Interviewer: The target is an NlpC/P60 domain-containing protein from Hyphomicrobiales, possibly just one domain: MSPTLIVETARGWVGTPYRHLSATRGAGCDCLGLIRGVWAELYGALPEVPNYRADARDLRDLLAAAEARLQRAEMGAGVIVLFRLGAVPRHCGIMTSTTRFIHAQERIGVAEANLTEGWAKRVVGCFAFPEI

The starting design is a 94-residue minibinder: MSAKEKFLSAFDEGNLEKMLEILEELGIDEKKVKEYFEAVKGEPDEFEKKLLLIIVFAREGYMSKEEAEDYIDVHSENLKNNNKEEYLELLKAN

Predicted structure:
């Protein structure tokens, strides 16, 4: 899947309000819901991951599924990025460059933001969207 | 789930009411919580109140201050009036 297409797809979600457990472009999503929504637009279906839970807020299962099923990638445009808070992965987004990413945050919704030092030092994994 | 796991899950859900319920169940006085809400400049919105409750939780010993600092750090750009240092001061006070 081309980085340009992934980034353009993710940018179409910018302005989507934050809503827990949601993955609906323009109406509401949370951080994982953004990833799921972009995935569904790119592939026409949600990810097929046996242990993946759509309602999980603790992203340990998502990280494990990504490690098992996706290729790790260098940070850069079009990769999925996961972040820890404490020892636990709890946030995710889509990189638009080596220094910027799109993510959903409470109060803000989906926005493109700088990968500040605070976010950058908390990255626990980057993963490629798979080729067809 | 532990009290910490329930508390942080409620934070992720945006459920301020559940976070307050957990603090009450742990015996943390509503008056103390209100003092934190009043200690920051301006009126905290619901998100800022959640972050203040993270600080309360850490100061009561239910999570490490290092971990609470992670929450302040990653959310600092979205705080009103650029007040990251105010939250860090509350976390580390006396």
């Amino acid at each position: 899947m081309s980085p340009t297409l992934i980034v353009e797809t993710a940018r179409g979600w910018v302005g989507t309000p934050y809503r827990h457990l949601s993955a609906t472009r323009g109406a509401g999503c949370d951080c994982l819901g953004l990833i799921r929504g972009v995935w569904a637009e790119l592939y026409g279906a949600l990810p097929e991951v046996p242990n993946y839970r759509a309602d999980a807020r603790d992203l340990r299962d998502l990280l494990a599924a990504a490690e098992a099923r996706l290729q790790r990638a260098e940070m850069g445009a079009g990769v999925i990025v996961l972040f820890r808070l404490g020892a636990v992965p709890r946030h995710c987004g889509i990189m638009t460059s080596t220094t910027r990413f799109i993510h959903a945050q409470e109060r803000i919704g989906v926005a493109e933001a700088n990968l500040t030092e605070g976010w950058a030092k908390r990255v626990v994994g980057c993963f490629a969207f798979p080729e067809i | 789930m532990s009290a910490k796991e329930k508390f942080l899950s409620a934070f992720d859900e945006g459920n301020l009411e559940k976070m307050l319920e957990i603090l009450e169940e742990l015996g943390i006085d509503e008056k103390k919580v209100k003092e934190y809400f009043e200690a920051v400049k301006g009126e905290p919105d619901e998100f800022e109140k959640k972050l203040l409750l993270i600080i309360v939780f850490a100061r009561e010993g239910y999570m490490s201050k290092e971990e609470a600092e992670d929450y302040i750090d990653v959310h600092s750009e979205n705080l009103k009036n650029n007040n990251k240092e105010e939250y860090l001061e509350l976390l580390k006070a006396n």

What is the site like?

Designer: It is rich in arginine. Binder helix 5 covers the target's nonpolar Leu85, Ile108 and Trp119 and pairs with its Arg84, Lys121 and Arg122. Helix 1 meets target His20, Arg57 and Arg90, and helix 4 meets target Glu106 and Arg107. All structures and binding outcomes here are computed, not measured.

Interviewer: Binder Tyr71, in helix 5, rests against target Leu85. In which direction does Tyr71 to Thr push predicted binding?

Designer: Downward, so the start remains the parent. Threonine only grazes Leu85, probably being too short to replace the ring.

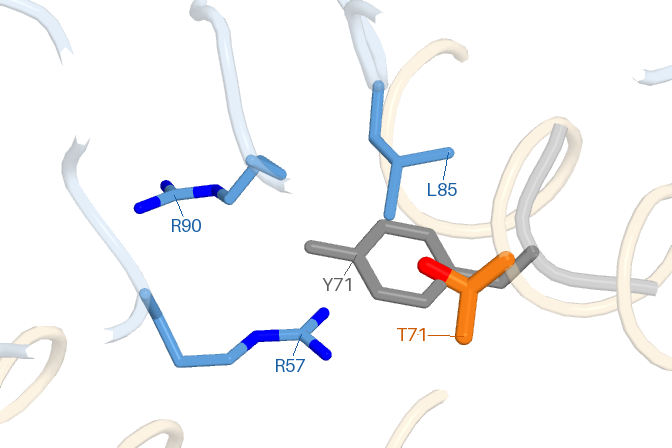
Tyr71 to Thr, with the old side chain gray, the new one orange, and target Arg57, Leu85 and Arg90 blue. Dashes in these pictures mark polar contacts in a single prediction; the text counts only contacts that most of the models share.

Interviewer: Binder Glu13 touches target His20, and Glu67 target Gly86. With Glu13 to Asp and Glu67 to Lys, do we lose predicted affinity?

Designer: Yes, it falls, and no reliable pose emerges. Lysine may suit this basic site poorly, but the two effects cannot be separated.

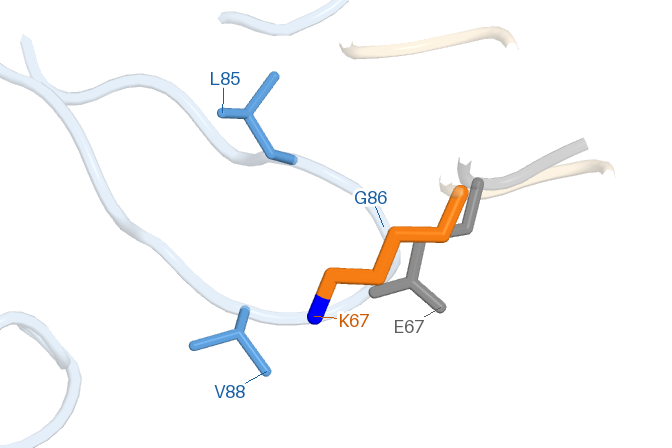
Glu67 to Lys, with target Leu85, Gly86 and Val88.

Interviewer: Binder Leu8, in helix 1, leans on target Arg90. Up, down, or flat: modelled binding after Leu8 to Asn?

Designer: Roughly flat, and the parent stays. Asn8 hydrogen-bonds to Arg90 through its backbone, suggesting that leucine's side chain matters little.

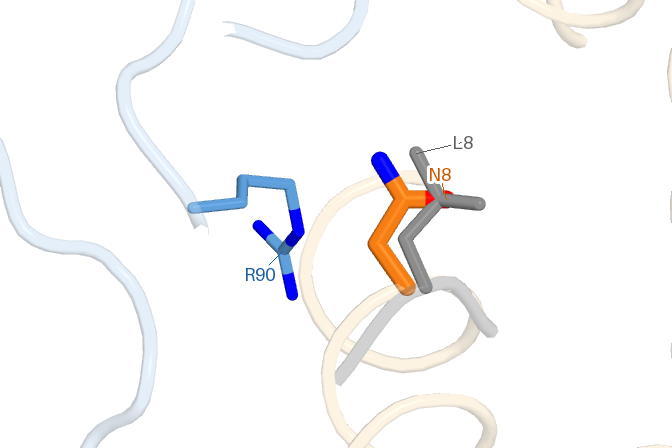
Leu8 to Asn, with target Arg90.

Interviewer: Binder Phe47 contacts target Glu106 and Arg107, Tyr71 target Leu85, and Val74 target Leu85, Trp119 and Arg122. Does predicted binding rise after Phe47 to Arg, Tyr71 to Val and Val74 to Leu?

Designer: No, it falls sharply, and the binder cannot be placed with confidence. Losing two aromatic rings and adding positive charge near Arg107 could both contribute.

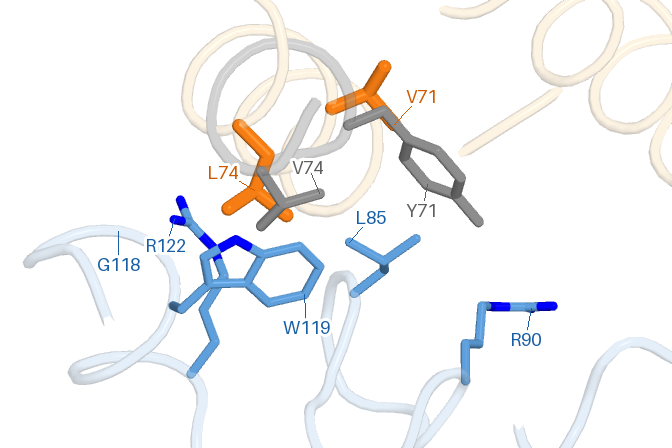
Val74 to Leu and Tyr71 to Val, with target Leu85, Trp119 and Arg122.

Interviewer: Binder Asn78, in helix 5, hydrogen-bonds to target Gln105 and Arg107 and touches Ile108. Which way does Asn78 to Met push computed binding?

Designer: Upward, making this variant the parent. The Gln105 bond goes, while the backbone bond to Arg107 and the Ile108 contact remain. Nonpolar methionine probably suits Ile108 better.

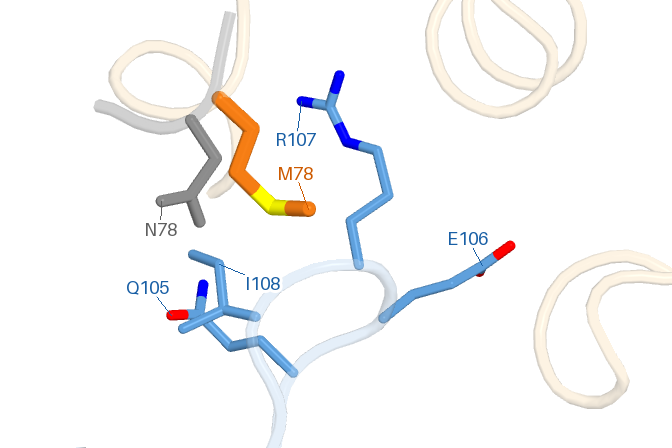
Asn78 to Met, with target Gln105, Arg107 and Ile108.

Interviewer: Binder Asp12 touches target Arg57 and forms a salt bridge with Arg90, while binder Glu77 grazes target Thr116. If we make Asp12 to Glu, Glu77 to Asp and Met78 to Ser, do we lose predicted affinity?

Designer: Yes, it falls. Glu12 leaves both arginines and merely brushes target Tyr18 and His20. Ser78 keeps the backbone bond but loses target Ile108, which Asp77 scarcely reaches. Either loss could matter.

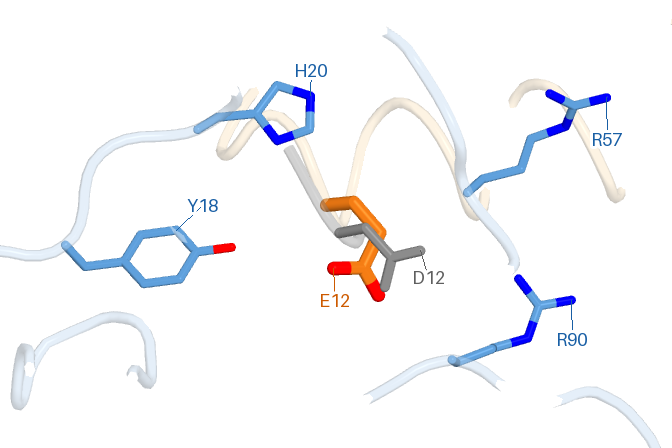
Asp12 to Glu, with target Tyr18, His20, Arg57 and Arg90.

Interviewer: In this parent, Phe47 touches target Arg107, Tyr71 touches target Leu85 and hydrogen-bonds to Arg90, and Val74 sits as before. Is modelled binding up, down, or flat after Phe47 to Ile, Tyr71 to Met and Val74 to Ile?

Designer: Far down. Ile47 still reaches Arg107, but Met71 loses the hydrogen bond and most packing, and Ile74 now meets target Gly118 and Trp119. Binder Asp73 also loses its bridge to target Lys121. Nonpolar character apparently cannot substitute for shape.

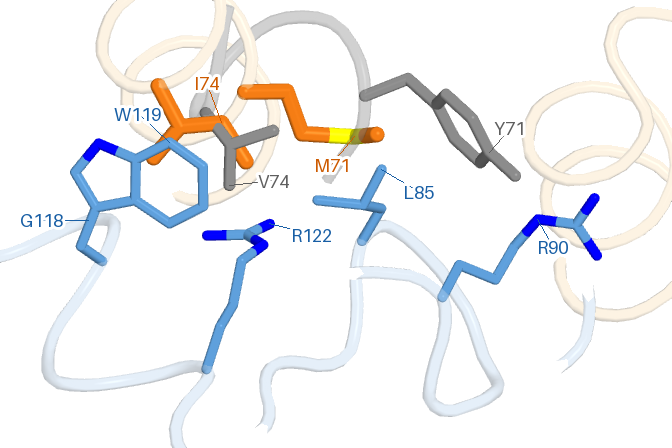
Val74 to Ile and Tyr71 to Met, with target Leu85, Arg90, Gly118 and Trp119.

Interviewer: Binder Asp70, in helix 5, forms salt bridges with target Arg84 and Arg122, touches Leu85 and hydrogen-bonds to the Gly86 backbone. Does predicted binding rise after Asp70 to Gly?

Designer: No, it falls. Glycine loses those bonds. Binder Glu66 picks up target Arg84, but that seems insufficient compensation.

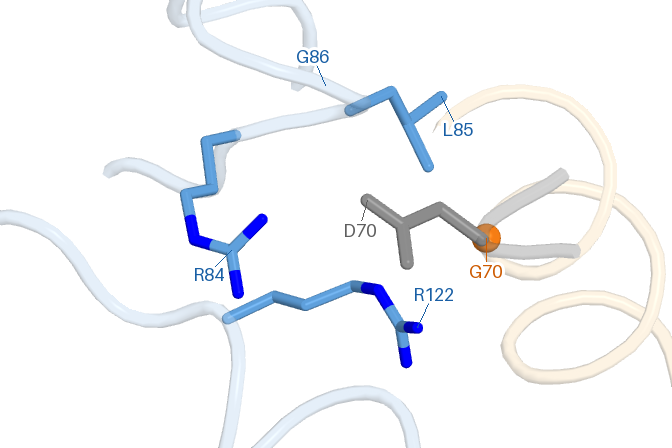
Asp70 to Gly, with target Arg84, Leu85, Gly86 and Arg122.

Interviewer: Binder Leu8 now makes a backbone hydrogen bond to target Arg90, and Glu67 touches target Gly86. Where do Leu8 to Val and Glu67 to Val push expected binding?

Designer: Nowhere much, so the parent stays. Both valines only skim those partners, suggesting that these contacts are peripheral.

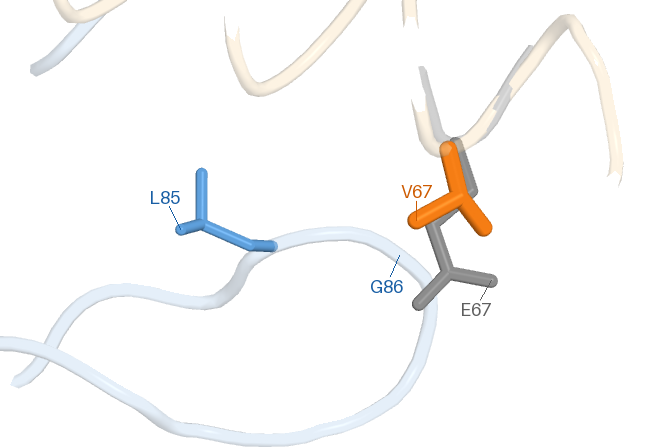
Glu67 to Val, with target Leu85 and Gly86.

Interviewer: Binder Ser9 brushes target Arg57 and Arg90, while binder His75 has no stable partner. With Ser9 to Asn and His75 to Tyr, do we lose predicted affinity?

Designer: No, we gain it, and both mutations enter the parent. Asn9 settles against Arg57 and Tyr75 against target Trp119. Either contact may outweigh the packing lost at binder Asp12 and Phe47.

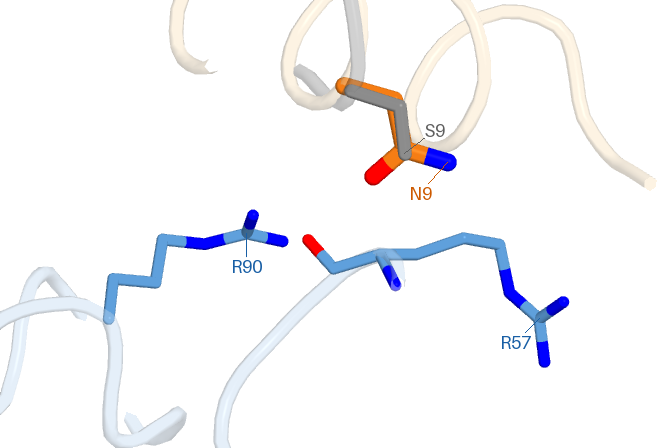
Ser9 to Asn, with target Arg57 and Arg90.

Interviewer: Binder Asp70 still links target Arg84, Gly86 and Arg122. Up, down, or flat: computed binding after Asp70 to Pro?

Designer: Steeply down. Proline touches target Leu85 and Arg122 but makes none of the polar bonds, and it may also distort helix 5.

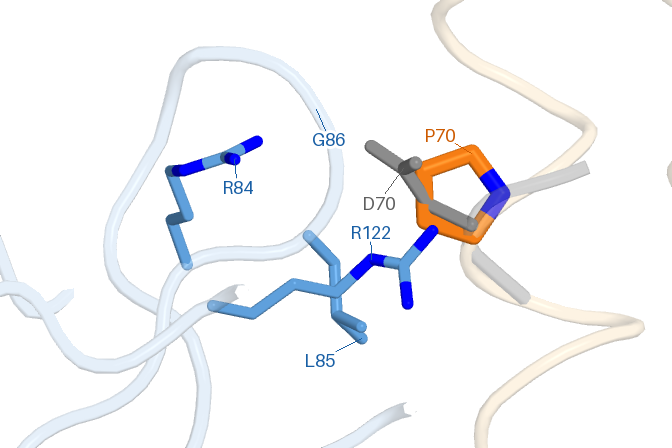
Asp70 to Pro, with target Arg84, Leu85, Gly86 and Arg122.

Interviewer: Binder Asp12 pairs with target Arg90, Glu13 touches target His20, and Asn81, in a binder loop, has no lasting contact. Does predicted binding rise after Asp12 to Leu, Glu13 to Ser and Asn81 to Gly?

Designer: Yes, it rises, and this becomes the parent. Leu12 lies against target Arg57 and Arg90, Ser13 hydrogen-bonds to target His20 and Arg57, and Gly81 stays unengaged. Arginine offers a carbon chain as well as a charge, so packing and new hydrogen bonds may together repay the lost salt bridge.

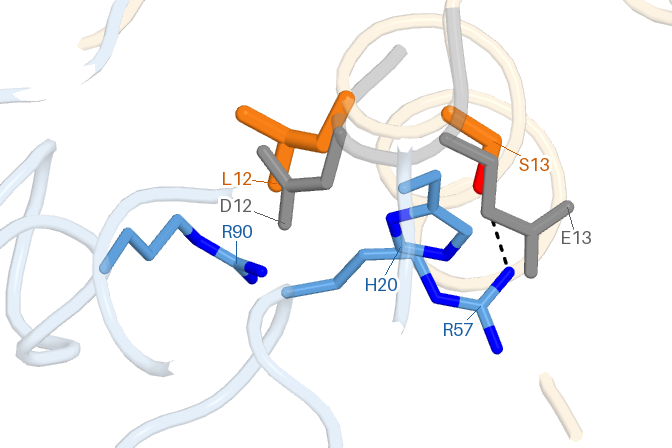
Asp12 to Leu and Glu13 to Ser, with target His20, Arg57 and Arg90.

Interviewer: Binder Glu5 has no regular partner, Phe47 meets target Glu106 and Arg107, and binder Leu79 grazes that arginine. In which direction do Glu5 to Phe, Phe47 to His and Leu79 to Ala push modelled binding?

Designer: Strongly downward. Phe5 reaches target Asp58, but His47 loses Glu106, Ala79 makes no stable contact, and binder Met78 stops packing against Arg107. Loosening around that target loop is a plausible cause.

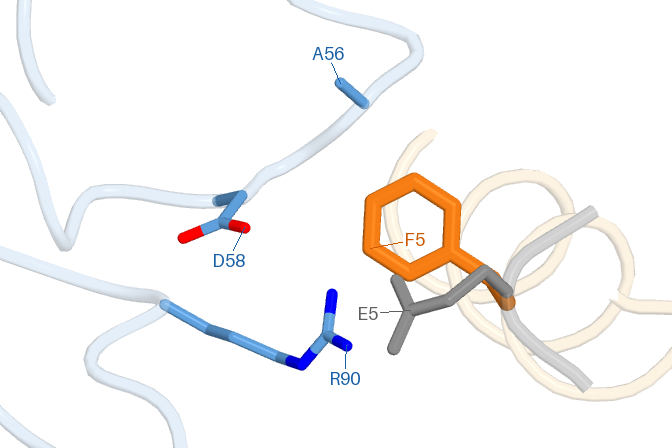
Glu5 to Phe, with target Ala56, Asp58 and Arg90.

Interviewer: Binder Phe47 covers that same loop, and Asp70 bridges target Arg84 and Arg122. If we make Phe47 to Tyr and Asp70 to Asn, do we lose predicted affinity?

Designer: Yes, a great deal, with no trustworthy pose. Removing the negative charge is a likely reason, though tyrosine's added hydroxyl may contribute.

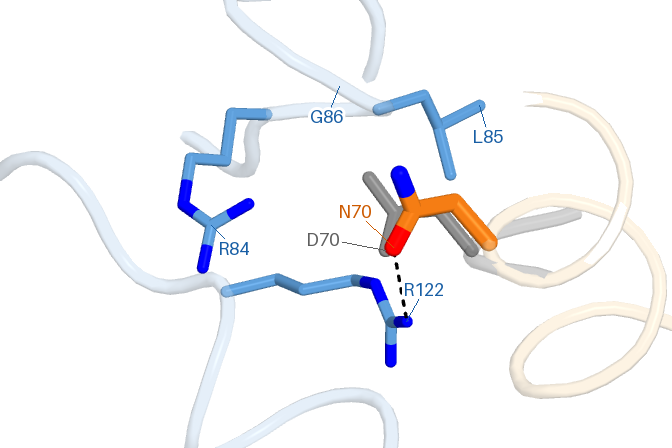
Asp70 to Asn, with target Arg84, Leu85, Gly86 and Arg122.

Interviewer: Binder Asn9 rests on target Arg57. Is expected binding up, down, or flat after Asn9 to Lys?

Designer: Down. Lysine leaves Arg57 for target Asp55 and Ala56, forming a salt bridge with the aspartate. That appears to be worth less than the contact it replaces.

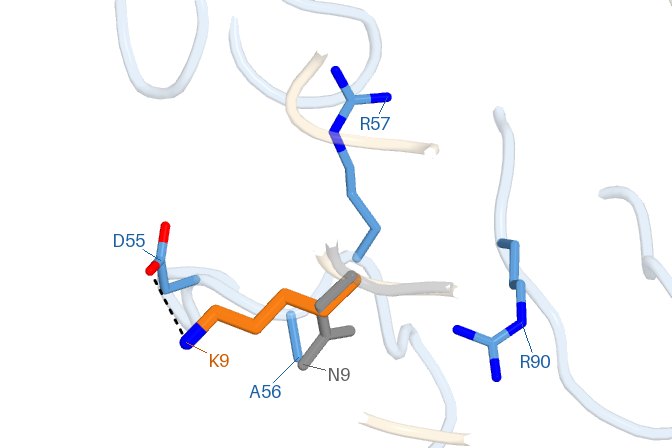
Asn9 to Lys, with target Asp55, Ala56 and Arg57.

Interviewer: With binder Asp70 held by target Arg84 and Arg122, does predicted binding rise after Asp70 to Tyr?

Designer: No, it plunges. There is no dependable pose to read contacts from, but a bulky neutral ring presumably fits poorly where a small acid joins two arginines.

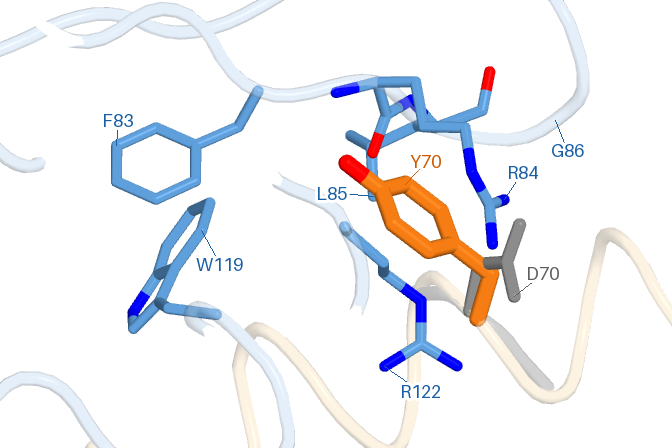
Asp70 to Tyr laid onto the parent's pose, with target Arg84, Leu85, Trp119 and Arg122.

Interviewer: Which design is best overall?

Designer: The one carrying Ser9 to Asn, Asp12 to Leu, Glu13 to Ser, His75 to Tyr, Asn78 to Met and Asn81 to Gly. It is predicted to bind far better than the start, with a confidently modelled interface: MSAKEKFLNAFLSGNLEKMLEILEELGIDEKKVKEYFEAVKGEPDEFEKKLLLIIVFAREGYMSKEEAEDYIDVYSEMLKGNNKEEYLELLKAN

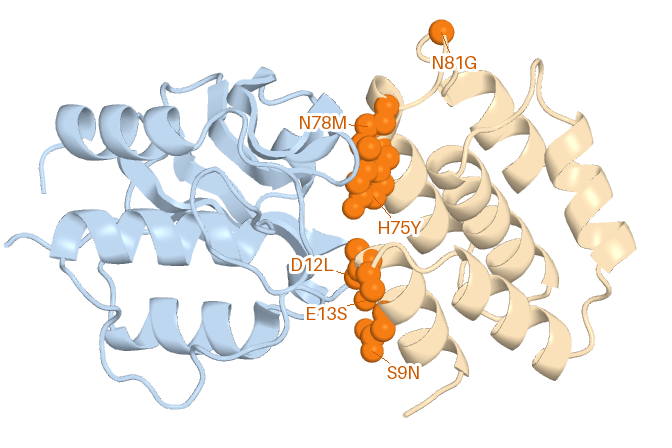
The final complex, with the target pale blue, the binder pale orange, and side chains that differ from the start as orange spheres.

Interviewer: What does this target want from a binder?

Designer: Most clearly, the predictions favor aspartate at binder position 70, facing target Arg84 and Arg122. Around it, they favor Tyr71 and Val74 on the target's Leu85 and Trp119 patch, and nonpolar Met78 by target Ile108. Phe47 covers target Glu106 and Arg107, though it is never changed alone. Binder Asp45, Lys50 and Asp73 add salt bridges whose worth is untested.

On helix 1, they favor Asn9, Leu12 and Ser13, neutral side chains that pack or hydrogen-bond around target His20, Arg57 and Arg90. These, like binder Tyr75, arrive in combinations, so individual credit is uncertain. Binder positions 8 and 67 tolerate some change. The predictions argue against replacing Asp70, shrinking Tyr71 or putting lysine at position 9.